Designing a miniprotein binder for the sulfurtransferase subunit TusC

The site on TusC, a sulfurtransferase complex subunit from an Oceanospirillaceae bacterium, posed a problem of mixed chemistry. It offered a strand edge whose backbone needed hydrogen-bonding partners and, alongside it, a helix bearing both nonpolar and charged side chains. A binder had to cover the nonpolar surface without stranding polar groups away from water.

Target sequence: MSCLISLTQSPYGSRSAKESLDAALVLAAFEQNPGLLFIDNGVLQLLPKGQQPSPHKHIGKIINALEMYDIHELWVETESLQELGLQASQLSQPVKLIGRQQLSELWSNYDQHLVF

Starting binder, 94 residues: QRARATELIIELIVYFAKRGKGEVEVYVDPDGKPVYDFQGAEDPDVFPFFRALASARFAKRSEPAVYEEYLAALEDFFRRFGLDPDALRELFRL

This is the structural model for those sequences.
């Protein structure tokens, strides 16, 4: 039974970013191989650490460790990058880009969904 | 079995998210698939537990003494929150 986790929240103003990554790590630890979809402000979790401190500054460490936990299916909505003025080359991890019109097809490849 | 392990993990995530602030919405999408929406939920005291759970799982094969220490702490945590420690043992056997 496969899970897609949608990460919608910024790492800078919400605890939801850390909570979503902790859920992903638990699923990965038990070999459930979740897919991660970064969308809306969630794409900001994939930026290298900025100069601004955050109480959740461990997010970058978790993101950098995703491959170690066998989390390989990282998706980013193209329109979310465009709306924030970002390019895929700025992201700290290799990701698969997906258009907003194709999200339902991605969604259909998983048995259940967690939205943060 | 993968389906059972996934089910137990999601039940724990939902349980702890509901003990925090906000709500977890659970519904079925048009394709009949469950959706667990945590956007209204926040529980600052719960997610260190999930980190410990993941750490225990990775230590089980390579560092048995570390695993046993994490397992004991998790069982104590389960008892304090009124959860059945046998569900924890089932999860690690899967």
């Amino acid at each position: 039974m496969s899970c897609l986790i949608s990460l919608t929240q910024s790492p800078y103003g919400s605890r939801s970013a850390k909570e979503s990554l902790d859920a992903a790590l638990v699923l990965a630890a038990f070999e459930q191989n979740p897919g991660l979809l970064f969308i809306d402000n969630g794409v900001l979790q994939l930026l290298p650490k900025g100069q601004q401190p955050s109480p959740h500054k461990h997010i970058g460490k978790i993101i950098n460790a995703l491959e170690m936990y066998d989390i390989h299916e990282l998706w980013v909505e193209t329109e979310s990058l465009q709306e924030l003025g970002l390019q895929a080359s700025q992201l700290s991890q290799p990701v698969k880009l997906i258009g907003r019109q194709q999200l339902s097809e991605l969604w259909s490849n998983y048995d259940q969904h967690l939205v943060f | 079995q993968r389906a059972r392990a996934t089910e137990l993990i999601i039940e724990l995530i939902v349980y702890f998210a509901k003990r925090g602030k906000g709500e977890v919405e659970v519904y079925v999408d048009p394709d009949g698939k469950p959706v667990y929406d945590f956007q209204g939920a926040e529980d600052p005291d719960v997610f260190p537990f999930f980190r410990a759970l993941a750490s225990a799982r990775f230590a089980k094969r390579s560092e048995p003494a570390v695993y046993e220490e994490y397992l004991a702490a998790l069982e104590d945590f389960f008892r304090r929150f009124g959860l059945d420690p046998d569900a924890l043992r089932e999860l690690f056997r899967l």

All structures and binding effects described here came from computation rather than measurement.

In the starting design, the binder's second strand paired with the target's backbone at H113 and V115. Its first two helices lay against target A23, V26, L27, A29 and F30, and its fourth helix also reached F30. This design was the initial running best, and each new design was made by changing the running best of the time.

The binder with K33N/P44D was expected to bind about as avidly as the running best. On the second strand, K33 had hydrogen-bonded to the backbone of target S108 and Y110; the shorter asparagine kept the bond to Y110 and still touched target D111. In the following loop, aspartate gave up the proline's contacts with target R15. These contacts seemed dispensable, and neither change was kept.

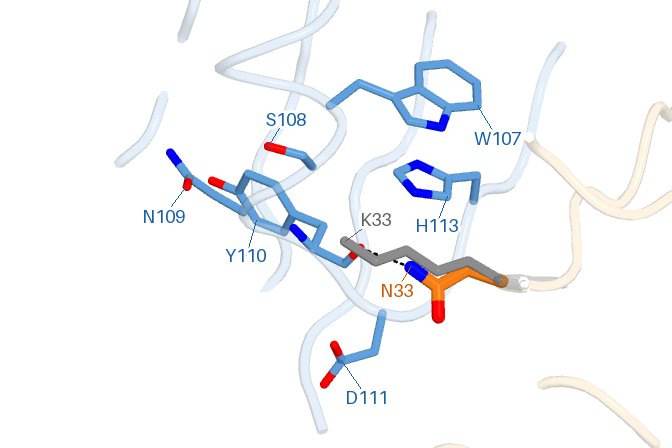
K33N beside target S108, Y110 and D111, with the old side chain in gray, the new one in orange and target residues in blue. Here and below, any dashes link polar atoms that lie close in one sampled model; only those that persist from model to model count as bonds in the text.

The F47M/F58V variant was compared with the running best, and its predicted binding was judged roughly equivalent. Both positions lay in the second helix. Methionine retained the phenylalanine's contacts with target E19 and D22 and added K18, while valine at 58 touched target Y69 but no longer A29. The binder's contacts with target W107 also lapsed. The loss of these rings was apparently tolerated, but the running best stood.

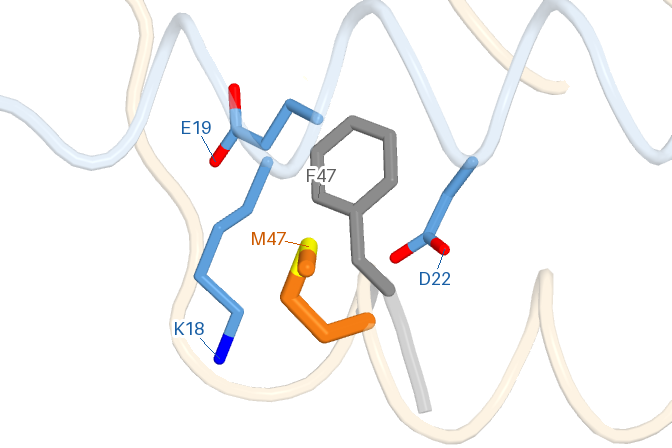
F47M with target K18, E19 and D22.

The F47I/L91F substitutions were predicted to reduce affinity. F47 had rested against target E19 and D22, and L91, in the fourth helix, against target F30. The variant could not be placed on the target with confidence, so its contacts were unknown. Branching at 47 or extra bulk at 91 might have disturbed the fit. The pair was discarded.

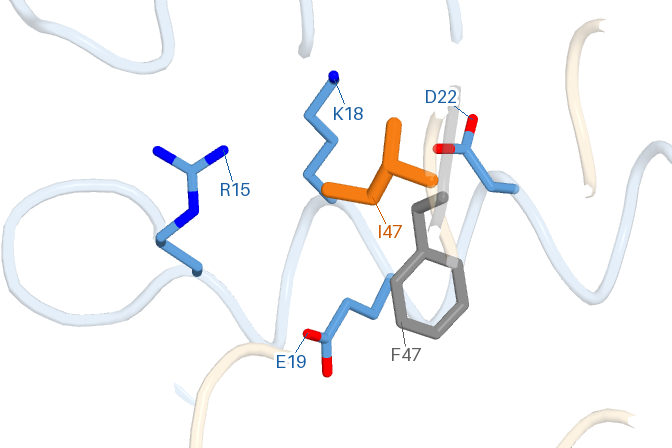
F47I near target R15, K18, E19 and D22.

The binder with A3L/Q39R was expected to bind more avidly than the running best. In the first helix, leucine reached target M1, which alanine had not steadily touched, and binder T6 gained a hydrogen bond to the M1 backbone. At the end of the second strand, arginine lost the glutamine's hydrogen bond to target T8 but still lay against V115 and F116. Better coverage of the target's amino terminus may have helped, although the effects could not be separated. This design became the running best.

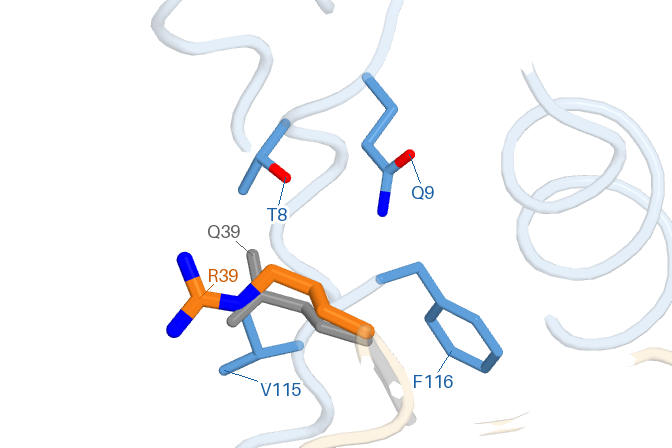
Q39R with target T8, Q9, V115 and F116.

The I9M/F58V variant was judged worse in predicted binding. Methionine in the first helix met the same target residues as isoleucine, V26, L27 and F30, and valine at 58 again lost target A29. Elsewhere, binder I13 left target A23, L91 left F30, and T6 lost its bond to M1. Since F58V had been tolerated in another pairing, suspicion fell on the flexible methionine, which may have seated the helix less firmly. Neither change was retained.

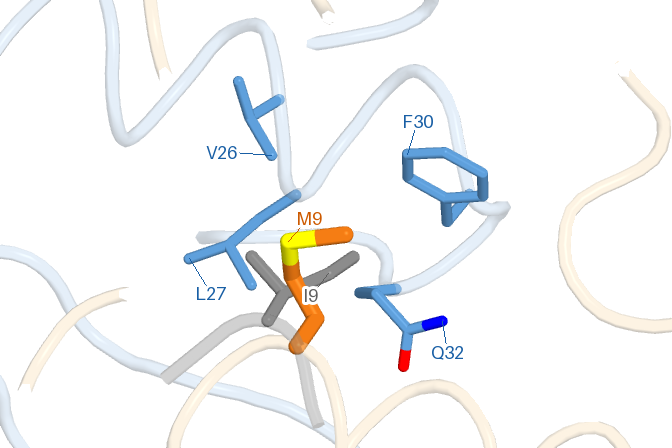
I9M against target V26, L27, F30 and Q32.

The P34L/R39Y substitutions lowered the predicted affinity. Leucine preserved the second strand's backbone bond to target H113 but lost the proline's contact with Q112. Tyrosine found no lasting partner where arginine had covered target V115 and F116. Binder K33 gained a salt bridge to target D111, but the design was rejected, perhaps because packing had loosened toward both ends of the strand.

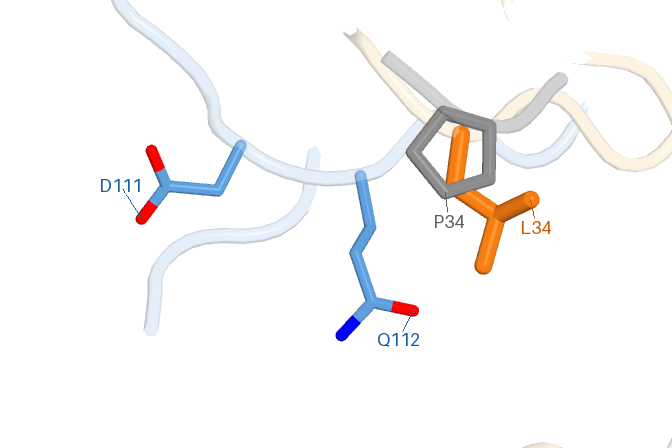
P34L beside target D111 and Q112.

The binder with L3E/D37R was expected to match the running best. Glutamate abandoned target M1, while arginine in the second strand touched target V115 as aspartate had. Binder R39 slipped away from target V115 and F116. The result suggested that charge at 37 mattered little, and it cautioned against crediting the earlier gain to the M1 contact alone. The changes were not kept.

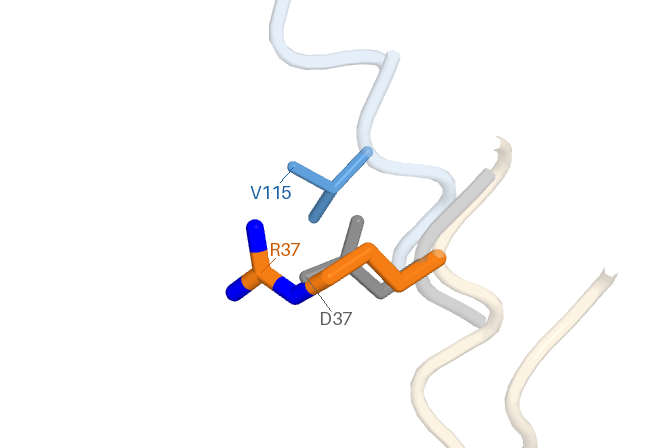
D37R next to target V115.

For the F38I/A54I variant, predicted binding was judged better. Isoleucine at 38 kept the strand's backbone bond to target V115 and its contact with F116, though it gave up L114. In the second helix, A54 had only grazed target A29, whereas isoleucine lay against L25, V26 and A29. Filling this nonpolar space was a plausible source of the gain, but neither change was tested alone. Both were carried into the new running best.

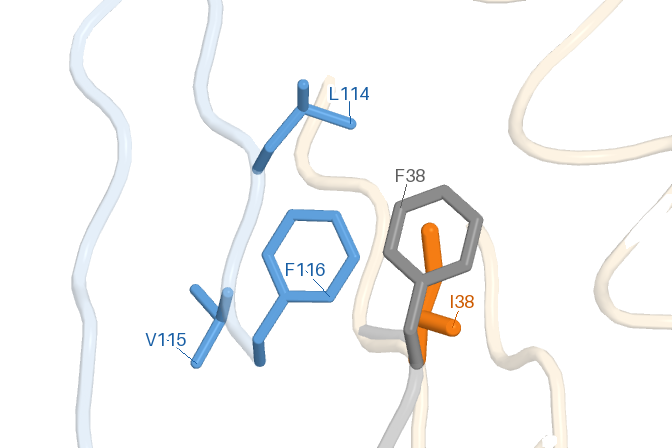
F38I with target L114, V115 and F116.

The F47Y/I54W substitutions were predicted to weaken binding. Tyrosine touched target K18 and D22, just as F47 did in the running best. Tryptophan at 54 kept target L25 but exchanged V26 and A29 for the charged D22. The large ring probably fitted less well into the space that isoleucine had filled, and the design was set aside.

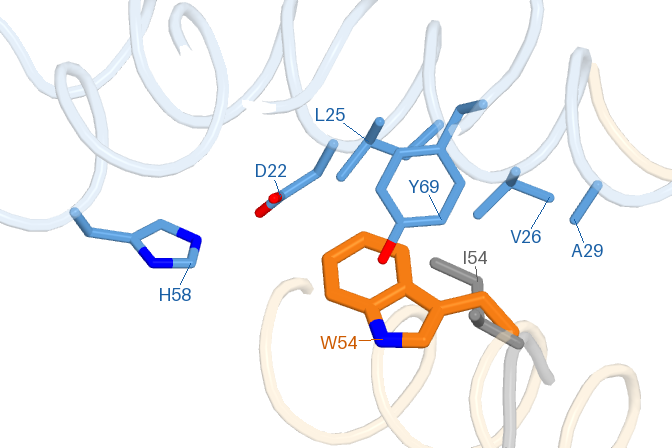
I54W among target D22, L25, V26, A29, H58 and Y69.

The binder with A41S/F92L was expected to bind less avidly than the running best. In the loop after the second strand, alanine had brushed target R15 and E19, and serine brushed only E19. In the fourth helix, leucine touched target F30 as phenylalanine had. These small differences did not explain the decline, and the pair was dropped.

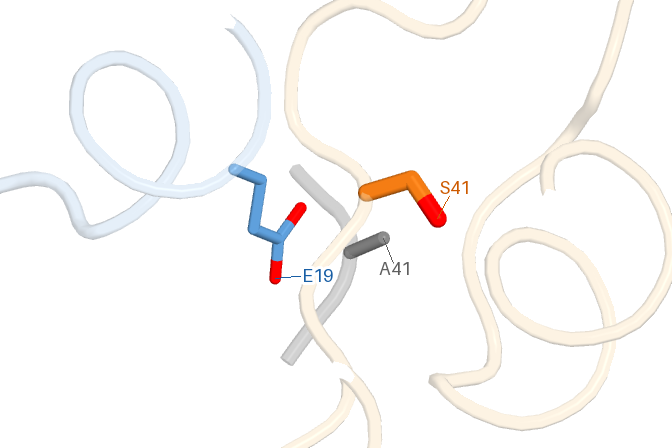
A41S near target E19.

The D37S/F92A variant was judged about equivalent in predicted binding. Serine only skimmed target V115, again suggesting that position 37 was permissive. Alanine at 92 lost target F30, but binder L94 came into contact with that ring and may have compensated. An aromatic residue at 92 thus appeared inessential. The running best remained unchanged.

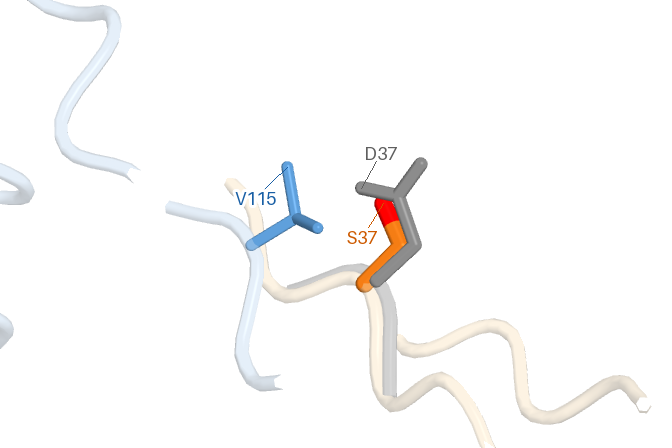
D37S next to target V115.

The L3H/I10K substitutions were approximately neutral for predicted affinity. Histidine stayed against target M1 and hydrogen-bonded to its backbone. Further along the first helix, lysine lost the isoleucine's contact with target L114 but formed a hydrogen bond to Q112, while binder I13 took up contact with L114. Gains and losses seemingly balanced, and the changes were not adopted.

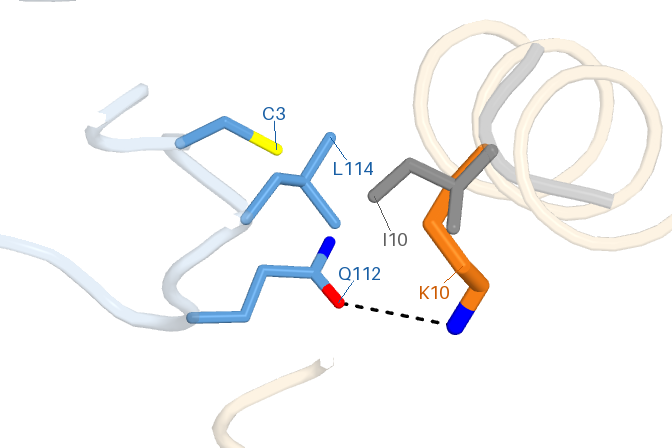
I10K with target C3, Q112 and L114.

The binder with A5T/R57P was expected to bind more avidly than the running best. Threonine in the first helix touched target Q32, as alanine had. In the second helix, proline kept the arginine's packing against target A29 and F30 but surrendered a hydrogen bond to the A29 backbone and a salt bridge to E31. Binder L53 gained contact with target V26, while I54 lost A29. The contacts offered no clear explanation, although exposed salt bridges often contribute little and proline may have adjusted the helix. This design became the running best.

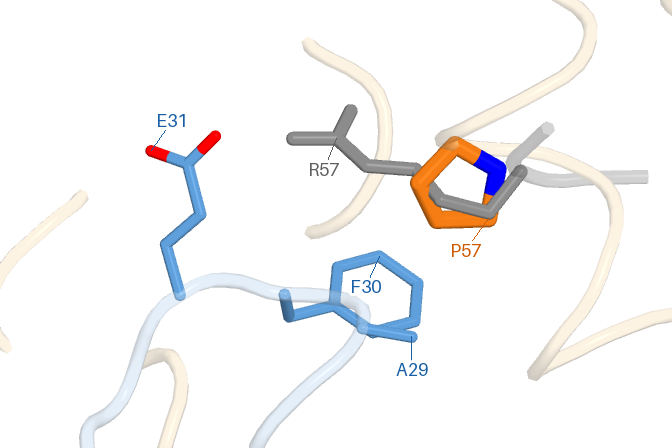
R57P against target A29, F30 and E31.

The A17L/F92L variant was judged far worse in predicted binding, and its position on the target was uncertain. A17, in the first helix, had made no stable target contact, while F92 had touched target F30. Leucine at 17 might have crowded the binder's own fold. However, F92L had now appeared in two unfavorable designs and could not be excused, even though alanine had been tolerated there. Both changes were discarded.

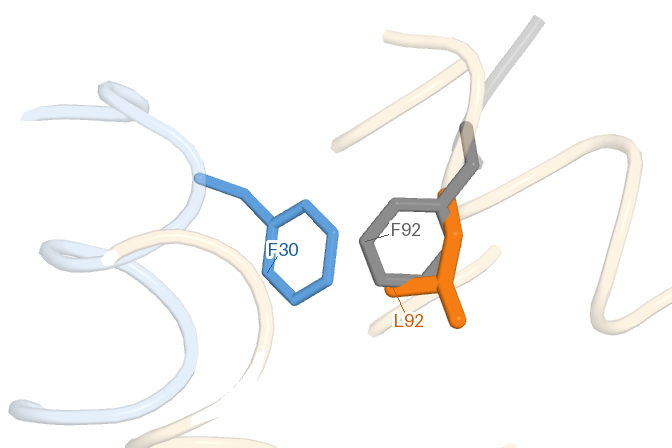
F92L beside target F30.

The Y36H/L91A substitutions sharply reduced predicted affinity. Histidine preserved the second strand's backbone bonds to target H113 and V115 and still touched L114. Alanine at 91 lost target F30, and binder P57 and F58 lost F30 and A29, respectively. Thinner coverage around F30, or a smaller and more polar ring at 36, could have been responsible. The design was rejected.

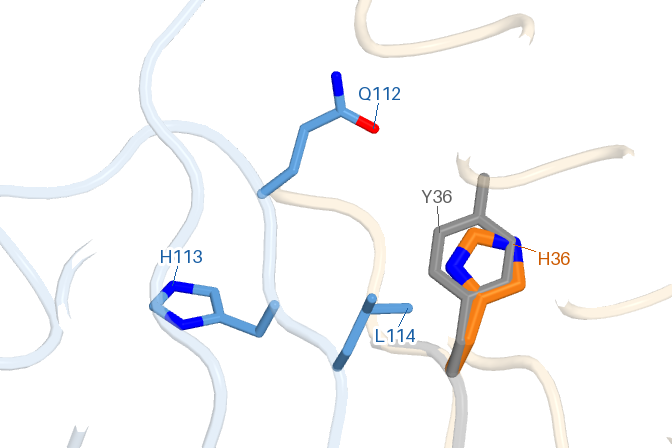
Y36H with target Q112, H113 and L114.

The binder with Y36H/G40S was expected to bind far less avidly than the running best, and no reliable model of the complex emerged. Y36 had lain at the center of the strand pairing, and G40, in the adjoining loop, had lightly touched target S16 and E19. Serine might have hindered a turn accessible to glycine, but a second large decline involving Y36H suggested that the tyrosine mattered. Neither change was kept.

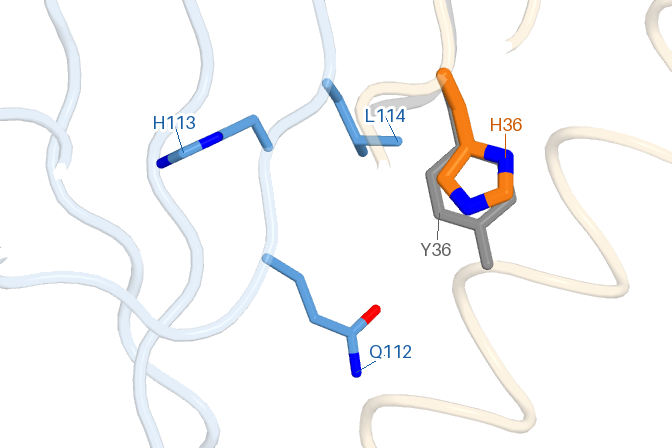
Y36H alongside target Q112, H113 and L114.

Predicted binding of the A41Y/L53D variant was judged much worse, again without a dependable binding geometry. The loop residue A41 had just reached target E19, whereas L53, in the second helix, had covered target V26 and F30. Burying a carboxylate against these nonpolar side chains would be costly, though the bulky tyrosine could also have interfered. The running best stood.

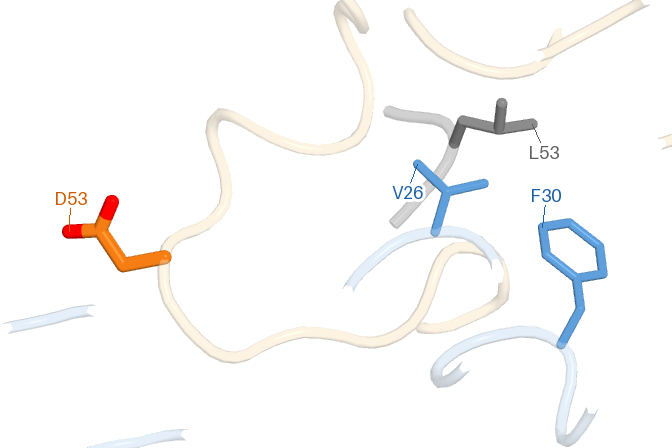
L53D with target V26 and F30, shown with the variant superimposed on the earlier design's pose.

The E7D/L53F substitutions were predicted to cause a large loss of affinity. In the first helix, aspartate formed a hydrogen bond to target Q112, which glutamate had scarcely touched. Phenylalanine at 53 kept target V26 but lost F30; binder F58 also lost target A29, and T6 lost its backbone bond to target Q32. Together with the L53D design, this suggested that position 53 needed leucine's shape as well as its nonpolar character. The pair was discarded.

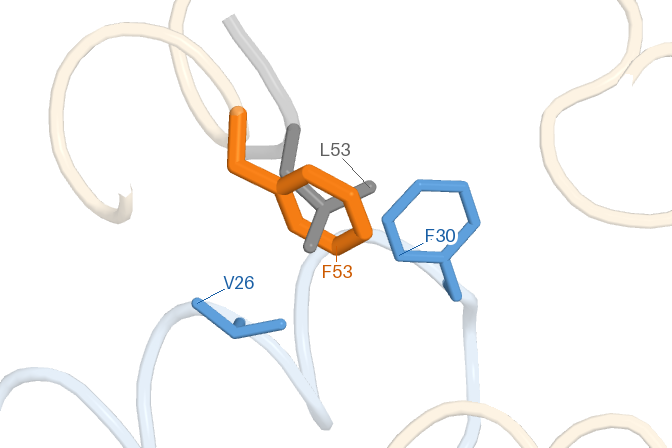
L53F near target V26 and F30.

The binder with E42N/F50L was expected to bind less avidly than the running best. Asparagine removed a negative loop charge close to target D22 and made a backbone hydrogen bond to E19. In the second helix, however, leucine made only glancing contact with target D22 and V26, where phenylalanine had packed, and binder I10 lost target L114. The lost packing probably outweighed any electrostatic relief, and the changes were not retained.

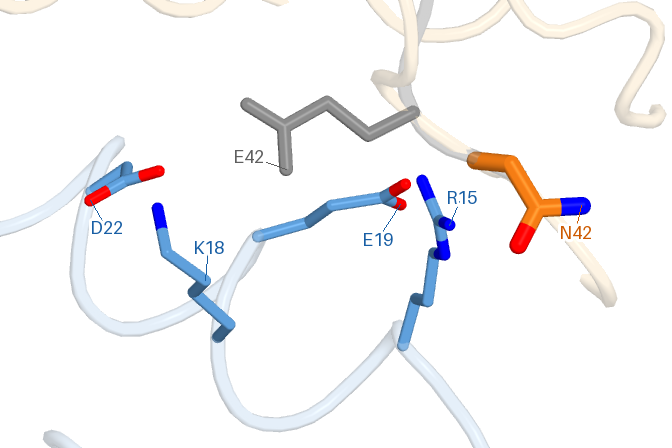
E42N among target R15, K18, E19 and D22.

The best design overall therefore carried A3L/A5T/F38I/Q39R/A54I/R57P. Its predicted binding was far better than that of the starting design, and its interface was modelled with confidence.

Final sequence: QRLRTTELIIELIVYFAKRGKGEVEVYVDPDGKPVYDIRGAEDPDVFPFFRALISAPFAKRSEPAVYEEYLAALEDFFRRFGLDPDALRELFRL

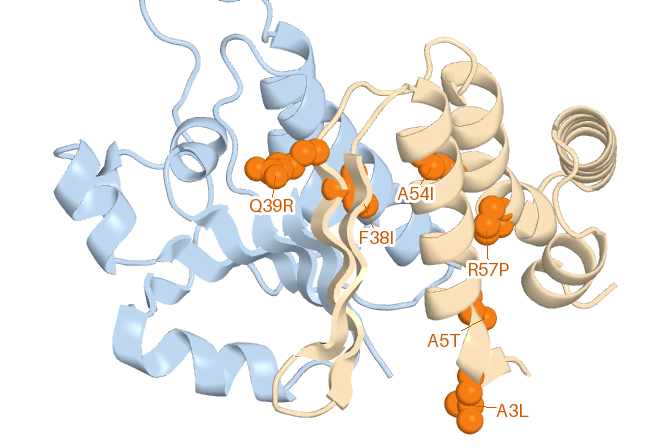
The final complex, with the target in pale blue, the binder in pale orange and the side chains that differ from the start as orange spheres.

The predictions favored a binder that paired a strand with the target's edge while closely covering the nonpolar helical face. Binder P34, Y36 and I38 supplied the backbone bonds to target H113 and V115, with tyrosine preferred to histidine at 36. Around target L25, V26, L27, A29 and F30, the favored arrangement was isoleucine at binder positions 9 and 54, phenylalanine at 50, leucine at 53 and 91, and a compact proline at 57. Positions 3, 33, 37 and 44 accepted varied polar side chains, and added hydrogen bonds or salt bridges did not reliably improve predicted binding.

Because changes came in pairs, these preferences remained inferences. The predictions argued chiefly against charge at 53, large rings at 53 or 54, smaller side chains at 36, 50 or 91, and leucine at 92. They favored well-fitted nonpolar side chains around target V26 and F30, supported by an intact strand pairing.